# Walking through mutants of a nanobody against the ParE toxin protein

The target is the plasmid stabilization system protein ParE from Duganella sp. CF402.

Target sequence: MVPSGNGAPAKLVIHWSPQAKQALSDTLLRIDQQDPRTSRLVLQRLERVLAVLAVRPELGTQVSRTGFRRFFIPKTGHYIDYRILGDEILISKWRRLTRRRKN

Starting nanobody, the first incumbent: QVQLVESGGGLVQAGDSLRLSCAASGRTSSIRSMGWFRQAPGKERERVASIIVLVGLTDYADSVKGRFTISRDNAKRTLYLQMNTLKPEDTAVYYCAAEDYSGNLYWGQGTQVTVSS

Co-folded model of the target and the binder:
């Protein structure tokens, strides 16, 4: 009746919002037209980040909106925004990293 | 180093449904995308549907949109093609394919689908 409780730490299930899927799709399509090897690398780097976040979802930086976190995807110039919802992660955005203007 | 085995083909009548399965084994963690292709006698092999494994992004050939659905059970590492409202022109050998992150392509041996009127 009660779960044994002796398994490995639970991995959170990752879901993508339709908007985030579309944004990623647009990025991959643009890159594939130039260099398919680069789009494969982007997905590989994304996969590595998601594997880490599934176990340690708190690692992303909290952003100004309550409950949302941000994580940079190394060497891609992009980041994801996500929320932790119980035992799930919802990826809400895939966006190009922009720089604030400096003096 | 990825092996793909299709199943679920057969002979059906127009309007029927079929579900194809493709079991993946080997170094399946390296798979970037999977898809279904088909080849009718005397014709070139054509892409039917594809999926990017990490995200679940799908794409379909125009001739099958709204009738066929590609999906993947990540735990079982199995790719599916649900084929509804089958037509005689869907008759072909259907192949499962996978591409890894290095760009290598892997193919199954195919499963025959025959749709009679």
């Amino acid at each position: 009746m009660v779960p044994s409780g002796n398994g490995a730490p639970a991995k959170l299930v990752i879901h993508w919002s339709p908007q985030a899927k579309q944004a990623l799709s647009d990025t991959l399509l643009r890159i594939d037209q130039q260099d398919p090897r680069t789009s494969r690398l982007v997905l590989q780097r994304l996969e590595r980040v998601l594997a880490v976040l599934a176990v340690r979802p708190e690692l992303g930086t909290q952003v100004s909106r309550t409950g949302f976190r941000r994580f940079f995807i190394p060497k891609t110039g992009h980041y994801i925004d996500y929320r932790i919802l119980g035992d799930e992660i919802l990826i809400s955005k895939w966006r190009r990293l922009t720089r604030r203007r400096k003096n | 180093q990825v092996q793909l085995v299709e199943s679920g083909g057969g002979l059906v009548q127009a309007g029927d449904s079929l579900r194809l399965s493709c079991a993946a084994s080997g170094r399946t963690s390296s798979i970037r995308s999977m898809g279904w292709f088909r080849q009718a006698p005397g014709k070139e092999r054509e892409r039917v549907a594809s999926i990017i494994v990490l995200v679940g992004l799908t794409d379909y050939a125009d001739s099958v949109k709204g009738r066929f659905t590609i999906s993947r059970d990540n735990a079982k590492r199995t790719l599916y093609l649900q084929m509804n409202t089958l037509k005689p022109e869907d008759t072909a050998v259907y192949y499962c394919a996978a591409e890894d992150y290095s760009g290598n392509l892997y193919w199954g041996q195919g499963t025959q689908v025959t749709v009679s009127s």

Every structure and every outcome here is computed, inferred from how a structure prediction model rates the interface, and none of it is measured; residues are numbered sequentially along each chain shown.

1. The first mutant is L54N + G103Q. In the starting nanobody, L54 sits in CDR2 and packs against the target's L46, E47 and L50, while G103, in CDR3, only grazes the target's R40. With both substitutions in place, the modelled interaction gets weaker, and the incumbent stays as it was. The model no longer settles on a trustworthy placement, so there are no new contacts to read. One likely contributor is N54, since a polar amide is a poor match for the target's leucines, but the two changes came together and can't be separated.

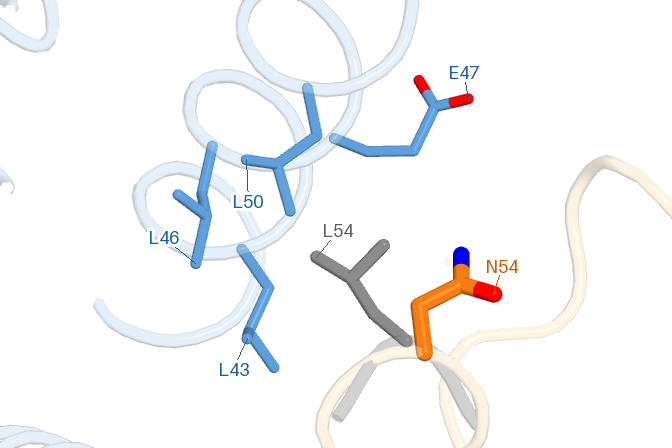
Close-up of L54N laid onto the earlier design's pose, with the old side chain gray, the new one orange and the target's L43, L46, E47 and L50 blue. These views use one predicted model apiece and draw its polar contacts as dashes; the discussion ignores those that don't recur across predictions.

2. Next comes L57Q + D100E + Y101Q. L57 (CDR2) packs on the target's K21 and S25. D100 (CDR3) has slight contact with the target's R40. Its neighbour Y101 does more: its backbone hydrogen-bonds to R40, and its side chain packs on the target's L43 and Q44. This triple mutant is also predicted to interact more weakly than the incumbent, which is kept. Again the predicted placement is too uncertain to list contacts. Two of the changes swap a large hydrophobic or aromatic side chain for a polar amide, which probably costs packing, though the mutant doesn't show which change matters most.

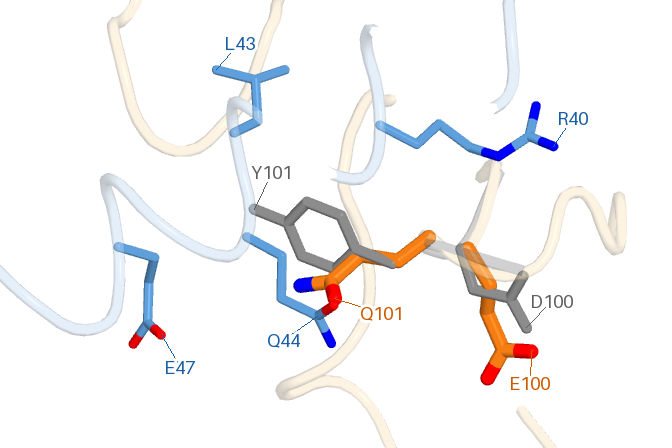
Close-up of Y101Q and D100E laid onto the earlier design's pose, with the target's R40, L43, Q44 and E47.

3. Y101L tests that CDR3 position alone. The incumbent still has the tyrosine described above, bonded through its backbone to the target's R40 and resting on L43 and Q44. The substitution keeps a sizeable hydrophobic side chain but removes the aromatic ring and its hydroxyl. The modelled interaction gets weaker, so Y101 stays. No reliable pose comes back, and the inference is that greasy bulk alone doesn't replace a tyrosine beside this mix of charged, polar and hydrophobic target residues.

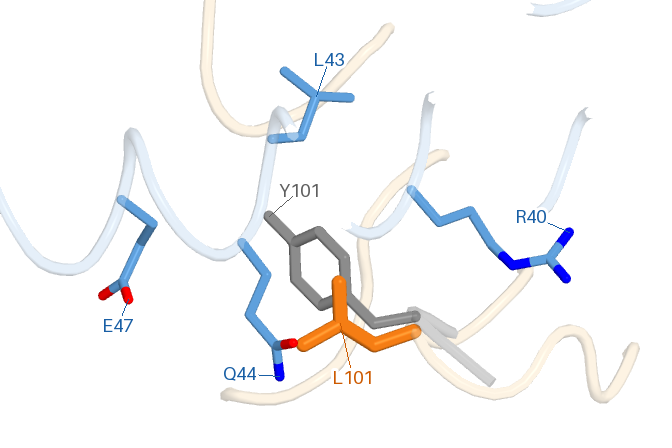
Close-up of Y101L laid onto the earlier design's pose, with the target's R40, L43, Q44 and E47.

4. L54I returns to the CDR2 position from the first mutant, where the incumbent's leucine lies against the target's L46, E47 and L50. Leucine and isoleucine have the same atoms and much the same greasiness; only the branching differs. Here the modelled interaction gets stronger, and L54I is carried forward. I54 keeps all three neighbours, adds the target's L43, and its backbone now hydrogen-bonds to the target's W16. Since size and polarity are unchanged, the likely reason is that the isoleucine shape fits this leucine-lined patch better.

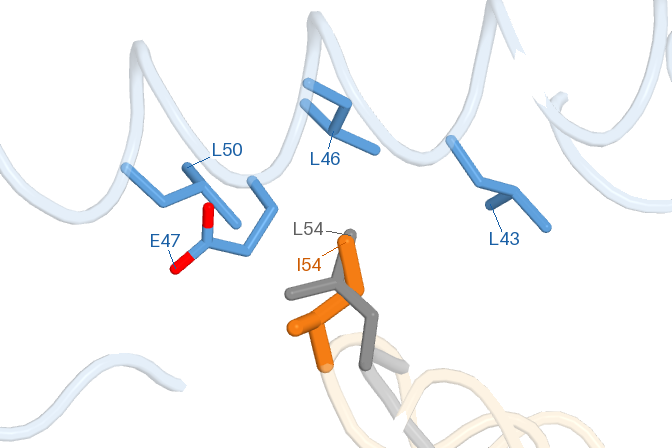
Close-up of L54I, with the target's L43, L46, E47 and L50.

5. The following mutant is I54L + L57I + Y101R. It takes position 54 back to leucine, giving up the isoleucine that touches the target's L43, L46, E47 and L50. It also reshapes L57, which now packs on the target's K21, L24 and S25, and replaces Y101, which packs on L43, Q44 and E47. The modelled interaction gets much weaker, and none of the three is kept. The pose is lost to uncertainty. A plausible factor is Y101R, which sets a positive charge near the target's own R40, but with three changes at once that remains a suspicion.

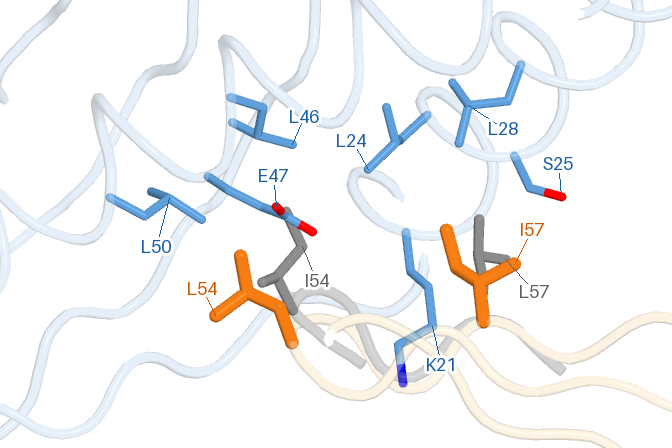
Close-up of I54L and L57I, with the target's K21, L24, S25, L28, L46, E47 and L50.

6. R32Y moves to CDR1. The incumbent's R32 packs on the target's R40 and L43, which puts two positively charged side chains next to each other. With tyrosine there instead, the modelled interaction gets stronger, and R32Y joins the incumbent. Y32 touches the same two target residues. Elsewhere, Y101 regains its backbone hydrogen bond to R40 and gains a hydrogen bond to the target's E47, while I54 loses its backbone bond to W16. The likely reason is that an uncharged aromatic ring can lie against both a leucine and an arginine without repelling the latter.

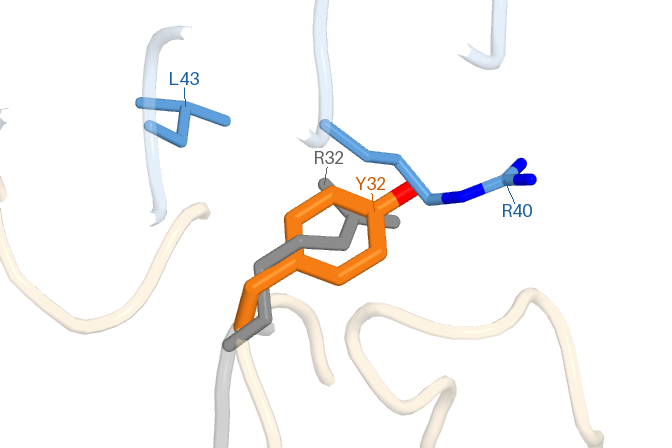
Close-up of R32Y, with the target's R40 and L43.

7. S102D puts a negative charge in CDR3, at a residue that has only marginal contact with the target's R40. On paper, an acid near an arginine sounds attractive. The prediction is a weaker interaction, and S102 remains in the incumbent. D102 has the same marginal contact with R40 as the serine had, so the contacts don't explain the drop; they show only that the new charge makes no firm pairing.

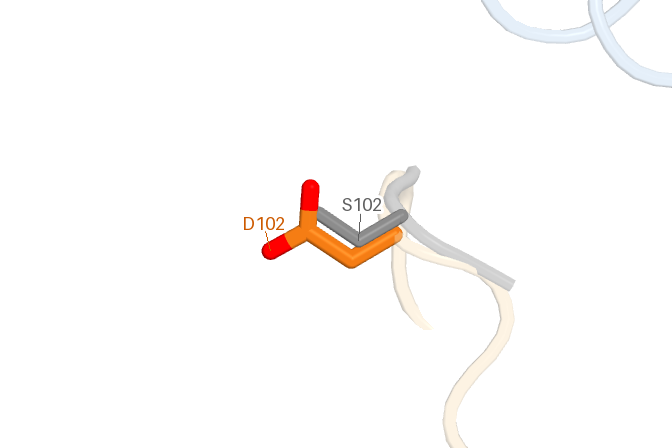
Close-up of S102D, with no target residue close enough to be drawn.

8. This mutant combines L57I + S102D + L105R. L57 packs on the target's K21 and S25, S102 is the marginal residue just discussed, and L105, also in CDR3, has no steady contact with the target. Together they make the modelled interaction stronger, and all three are carried forward. I57 now reaches the target's L24 as well as K21 and S25; D102 still only skims R40, and R105 touches nothing steadily. The extra hydrophobic contact at 57 may help, but the credit can't be assigned. S102D alone gave a weaker prediction, so the gain presumably comes from the other two or from the combination.

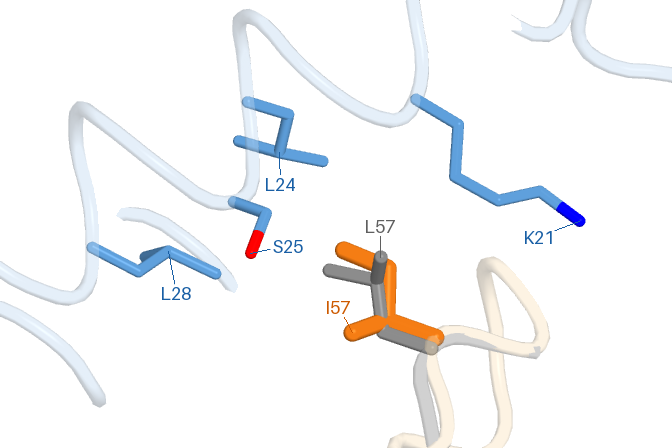
Close-up of L57I, with the target's K21, L24, S25 and L28.

9. I31V trims one carbon from a CDR1 residue that has no steady contact with the target. The modelled interaction is essentially unchanged, and the incumbent keeps I31. V31 makes no steady contact either, which fits a small change between two similar hydrophobic side chains away from the interface.

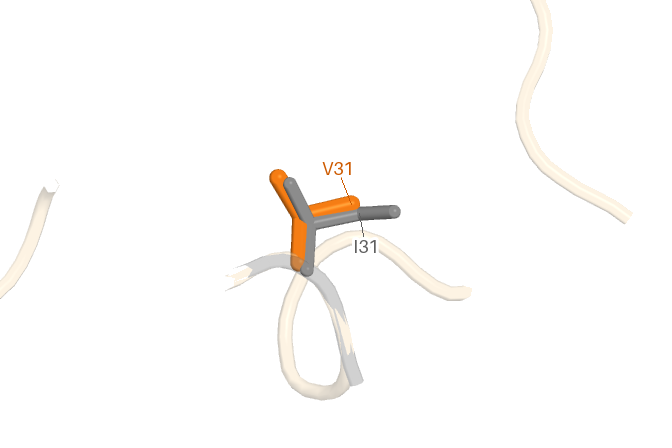
Close-up of I31V, with no target residue close enough to be drawn.

10. S29Y + V55I enlarges two side chains. S29, in CDR1, lightly touches the target's E47. V55, in CDR2, packs on the target's W16, a strand residue, and on L24 from a helix. The modelled interaction gets much weaker, so both originals stay. The model has no dependable placement to offer. Both substitutions add bulk, and crowding is a reasonable guess, but the pair doesn't reveal whether the tyrosine, the extra carbon at 55, or both are at fault.

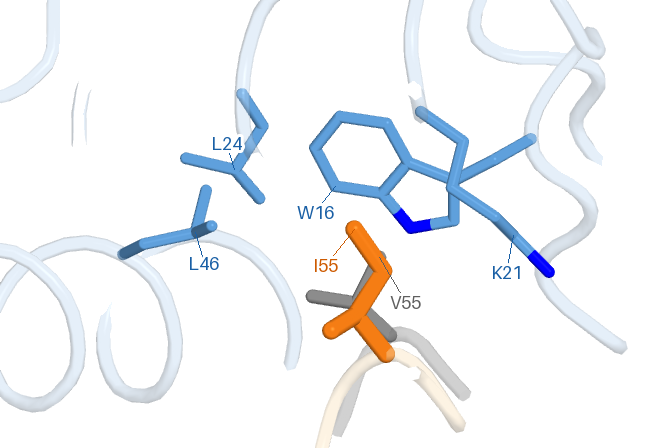
Close-up of V55I, with the target's W16, K21, L24 and L46.

11. I54T keeps a branched side chain at position 54 but makes it smaller and partly polar. The incumbent's I54 packs on the target's L43, L46 and E47. With threonine, the modelled interaction gets weaker, and I54 is retained. This time the contacts can be read: T54 still packs on E47 but loses both leucines. That points to hydrophobic reach as what this position supplies.

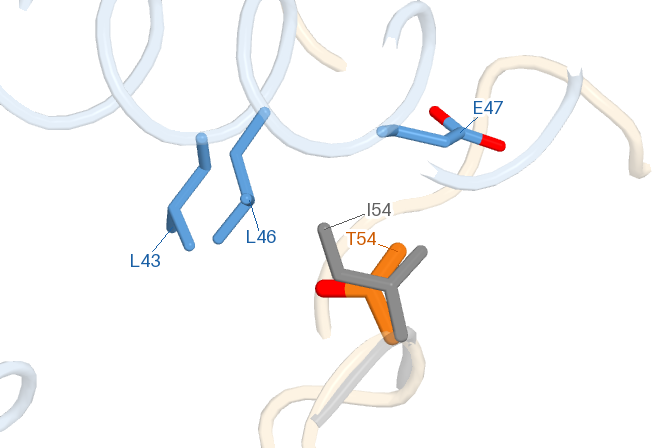
Close-up of I54T, with the target's L43, L46 and E47.

12. Y32E asks whether an acid could serve in CDR1, where Y32 packs on the target's R40 and L43. Glutamate's charge is opposite to that of R40, so a salt bridge is imaginable. In the prediction, however, the interaction gets much weaker, and Y32 stays. No pose is trustworthy enough to show whether any such pairing forms. Charge complementarity alone evidently doesn't make up for the ring; the likely cost is the tyrosine's packing, particularly beside L43.

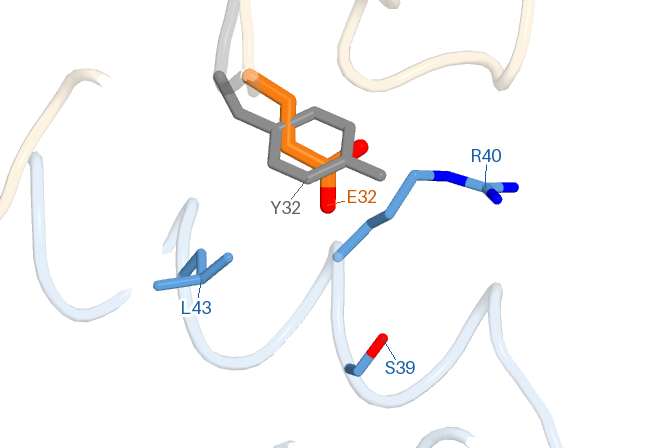
Close-up of Y32E laid onto the earlier design's pose, with the target's S39, R40 and L43.

13. I57W + Y101Q + D102E changes CDR2 and CDR3 together. I57 packs on the target's K21, L24 and S25. Y101 packs on R40, L43, Q44 and E47, with a backbone hydrogen bond to R40 and another hydrogen bond to E47. D102 barely meets R40. The modelled interaction gets much weaker, and the incumbent is untouched. Its placement can't be relied on. Losing the tyrosine ring is a likely contributor, and the much larger tryptophan may be another, but the mutant doesn't separate them.

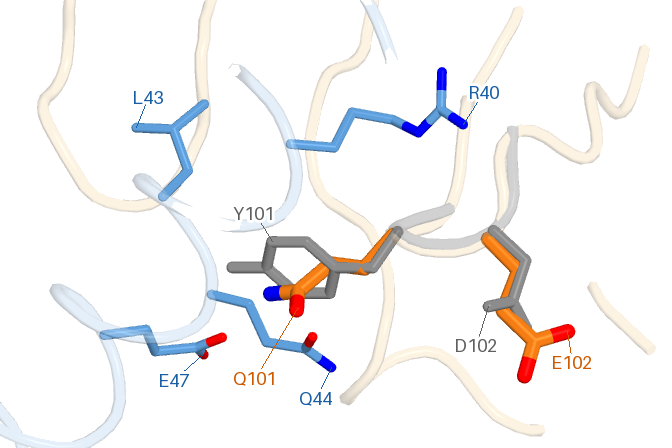
Close-up of Y101Q and D102E laid onto the earlier design's pose, with the target's R40, L43, Q44 and E47.

14. Y101T isolates position 101 again, now in an incumbent whose tyrosine has the fuller set of contacts just listed. Threonine keeps a hydroxyl but is far smaller and has no ring. The result is a much weaker modelled interaction, so Y101 stays. The contacts can't be read with confidence. Taken with Y101L, the inference is that neither a hydroxyl nor hydrophobic bulk is enough without the aromatic ring.

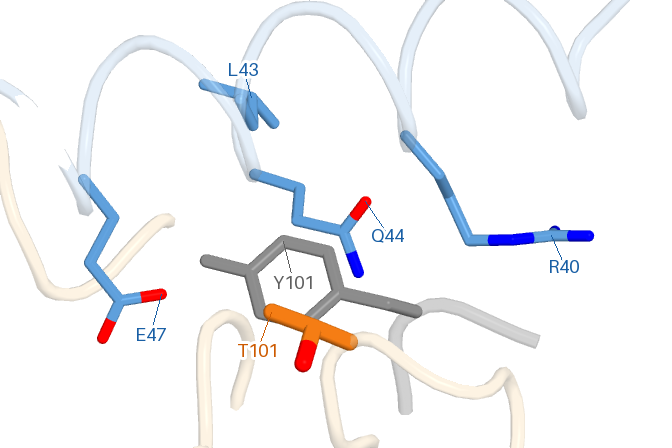
Close-up of Y101T, with the target's R40, L43, Q44 and E47.

15. I31V + V53L pairs the earlier CDR1 substitution with one in CDR2. Neither I31 nor V53 has steady contact with the target. The modelled interaction gets stronger, and both substitutions are carried forward. V31 and L53 still make no steady contact, so the interface doesn't explain the gain. Because I31V alone made essentially no difference in the same incumbent, V53L is the likelier source, either by itself or in partnership with V31.

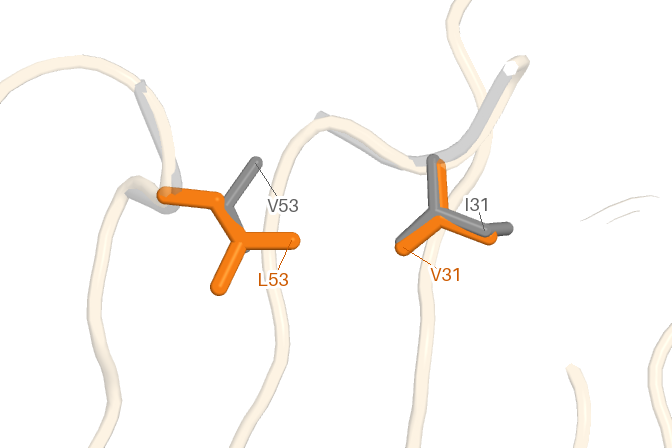
Close-up of I31V and V53L, with no target residue close enough to be drawn.

16. G56N + E99D + Y101L touches three positions. G56 (CDR2) only brushes the target's K21, E99 (CDR3) forms a salt bridge with the target's R40, and Y101 has its full set of contacts with R40, L43, Q44 and E47. The modelled interaction gets much weaker, and all three originals stay. No confident arrangement emerges. Y101L was already unfavourable alone in an earlier incumbent. E99D keeps the charge on a shorter side chain, which may reach R40 less well, but its own effect isn't isolated, nor is that of G56N.

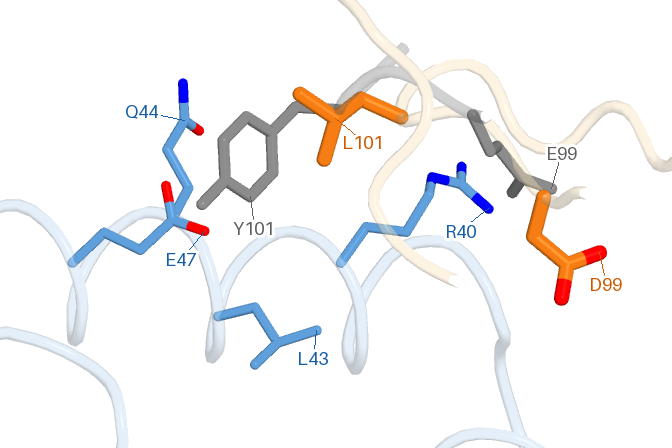
Close-up of Y101L and E99D, with the target's R40, L43, Q44 and E47.

17. G103S adds a small polar side chain in CDR3, where the glycine comes only marginally near the target's R40. The modelled interaction gets weaker, and G103 is kept. Oddly, S103 does form a hydrogen bond to R40, so the contacts don't explain the loss. One added hydrogen bond is no guarantee of a better interface.

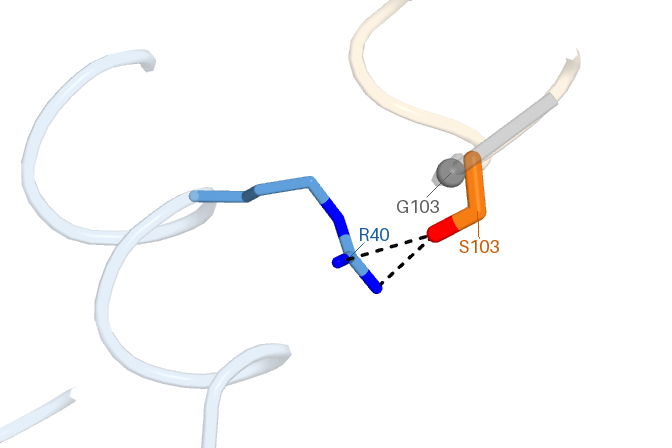
Close-up of G103S, with the target's R40.

18. D102Y swaps the acid carried forward earlier for a large aromatic residue. D102 has only slight contact with the target's R40. The modelled interaction stays about the same, and the incumbent keeps D102. Y102 lightly touches R40 and Q44, contacts that seem too slight to shift the prediction either way.

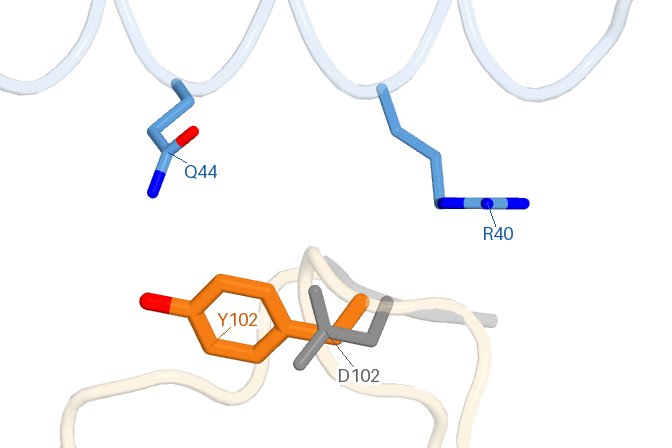
Close-up of D102Y, with the target's R40 and Q44.

The overall best is therefore the incumbent set by mutant 15, carrying I31V, R32Y, V53L, L54I, L57I, S102D and L105R. Its modelled interaction is much stronger than that of the starting nanobody.

Final nanobody: QVQLVESGGGLVQAGDSLRLSCAASGRTSSVYSMGWFRQAPGKERERVASIILIVGITDYADSVKGRFTISRDNAKRTLYLQMNTLKPEDTAVYYCAAEDYDGNRYWGQGTQVTVSS

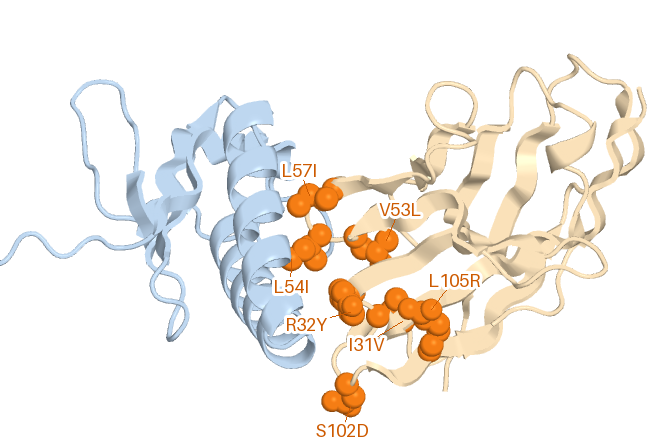
The whole final complex, with the target pale blue, the binder pale orange, and the side chains that differ from the start shown as orange spheres.

What does this target want from a binder? The predictions favor a hydrophobic CDR2 laid against its helices. Position 54 needs a greasy side chain for the target's L43, L46 and E47: isoleucine is preferred to leucine, and threonine loses the leucines. V55 covers W16 and L24, and its one replacement, made alongside S29Y, fared badly. Position 57 suits a mid-sized hydrophobic residue near K21, L24 and S25. Isoleucine is in the best design, though its own share of the gain is unproven, and glutamine and tryptophan appeared only in mutants that got weaker. I52 packs on L43 and was never varied.

Around the target's R40, the predictions favor aromatic rings plus one acid. Tyrosine at 32 outperforms arginine and glutamate. Tyrosine at 101 is the clearest requirement: leucine and threonine each weaken the prediction alone, and glutamine and arginine appear only in mutants that also weaken. E99 supplies the salt bridge to R40 and is best left in place, although its only substitution came in company.

As for what to avoid, the predictions speak against polar replacements at 54, a positive or negative charge at 32, and a side chain at 103, where serine was unfavourable alone. Adding charge near R40 isn't automatically useful either, as S102D showed by itself. Finally, residues without steady target contact can still matter, as the mutant with V53L suggests, even when the contacts can't say why.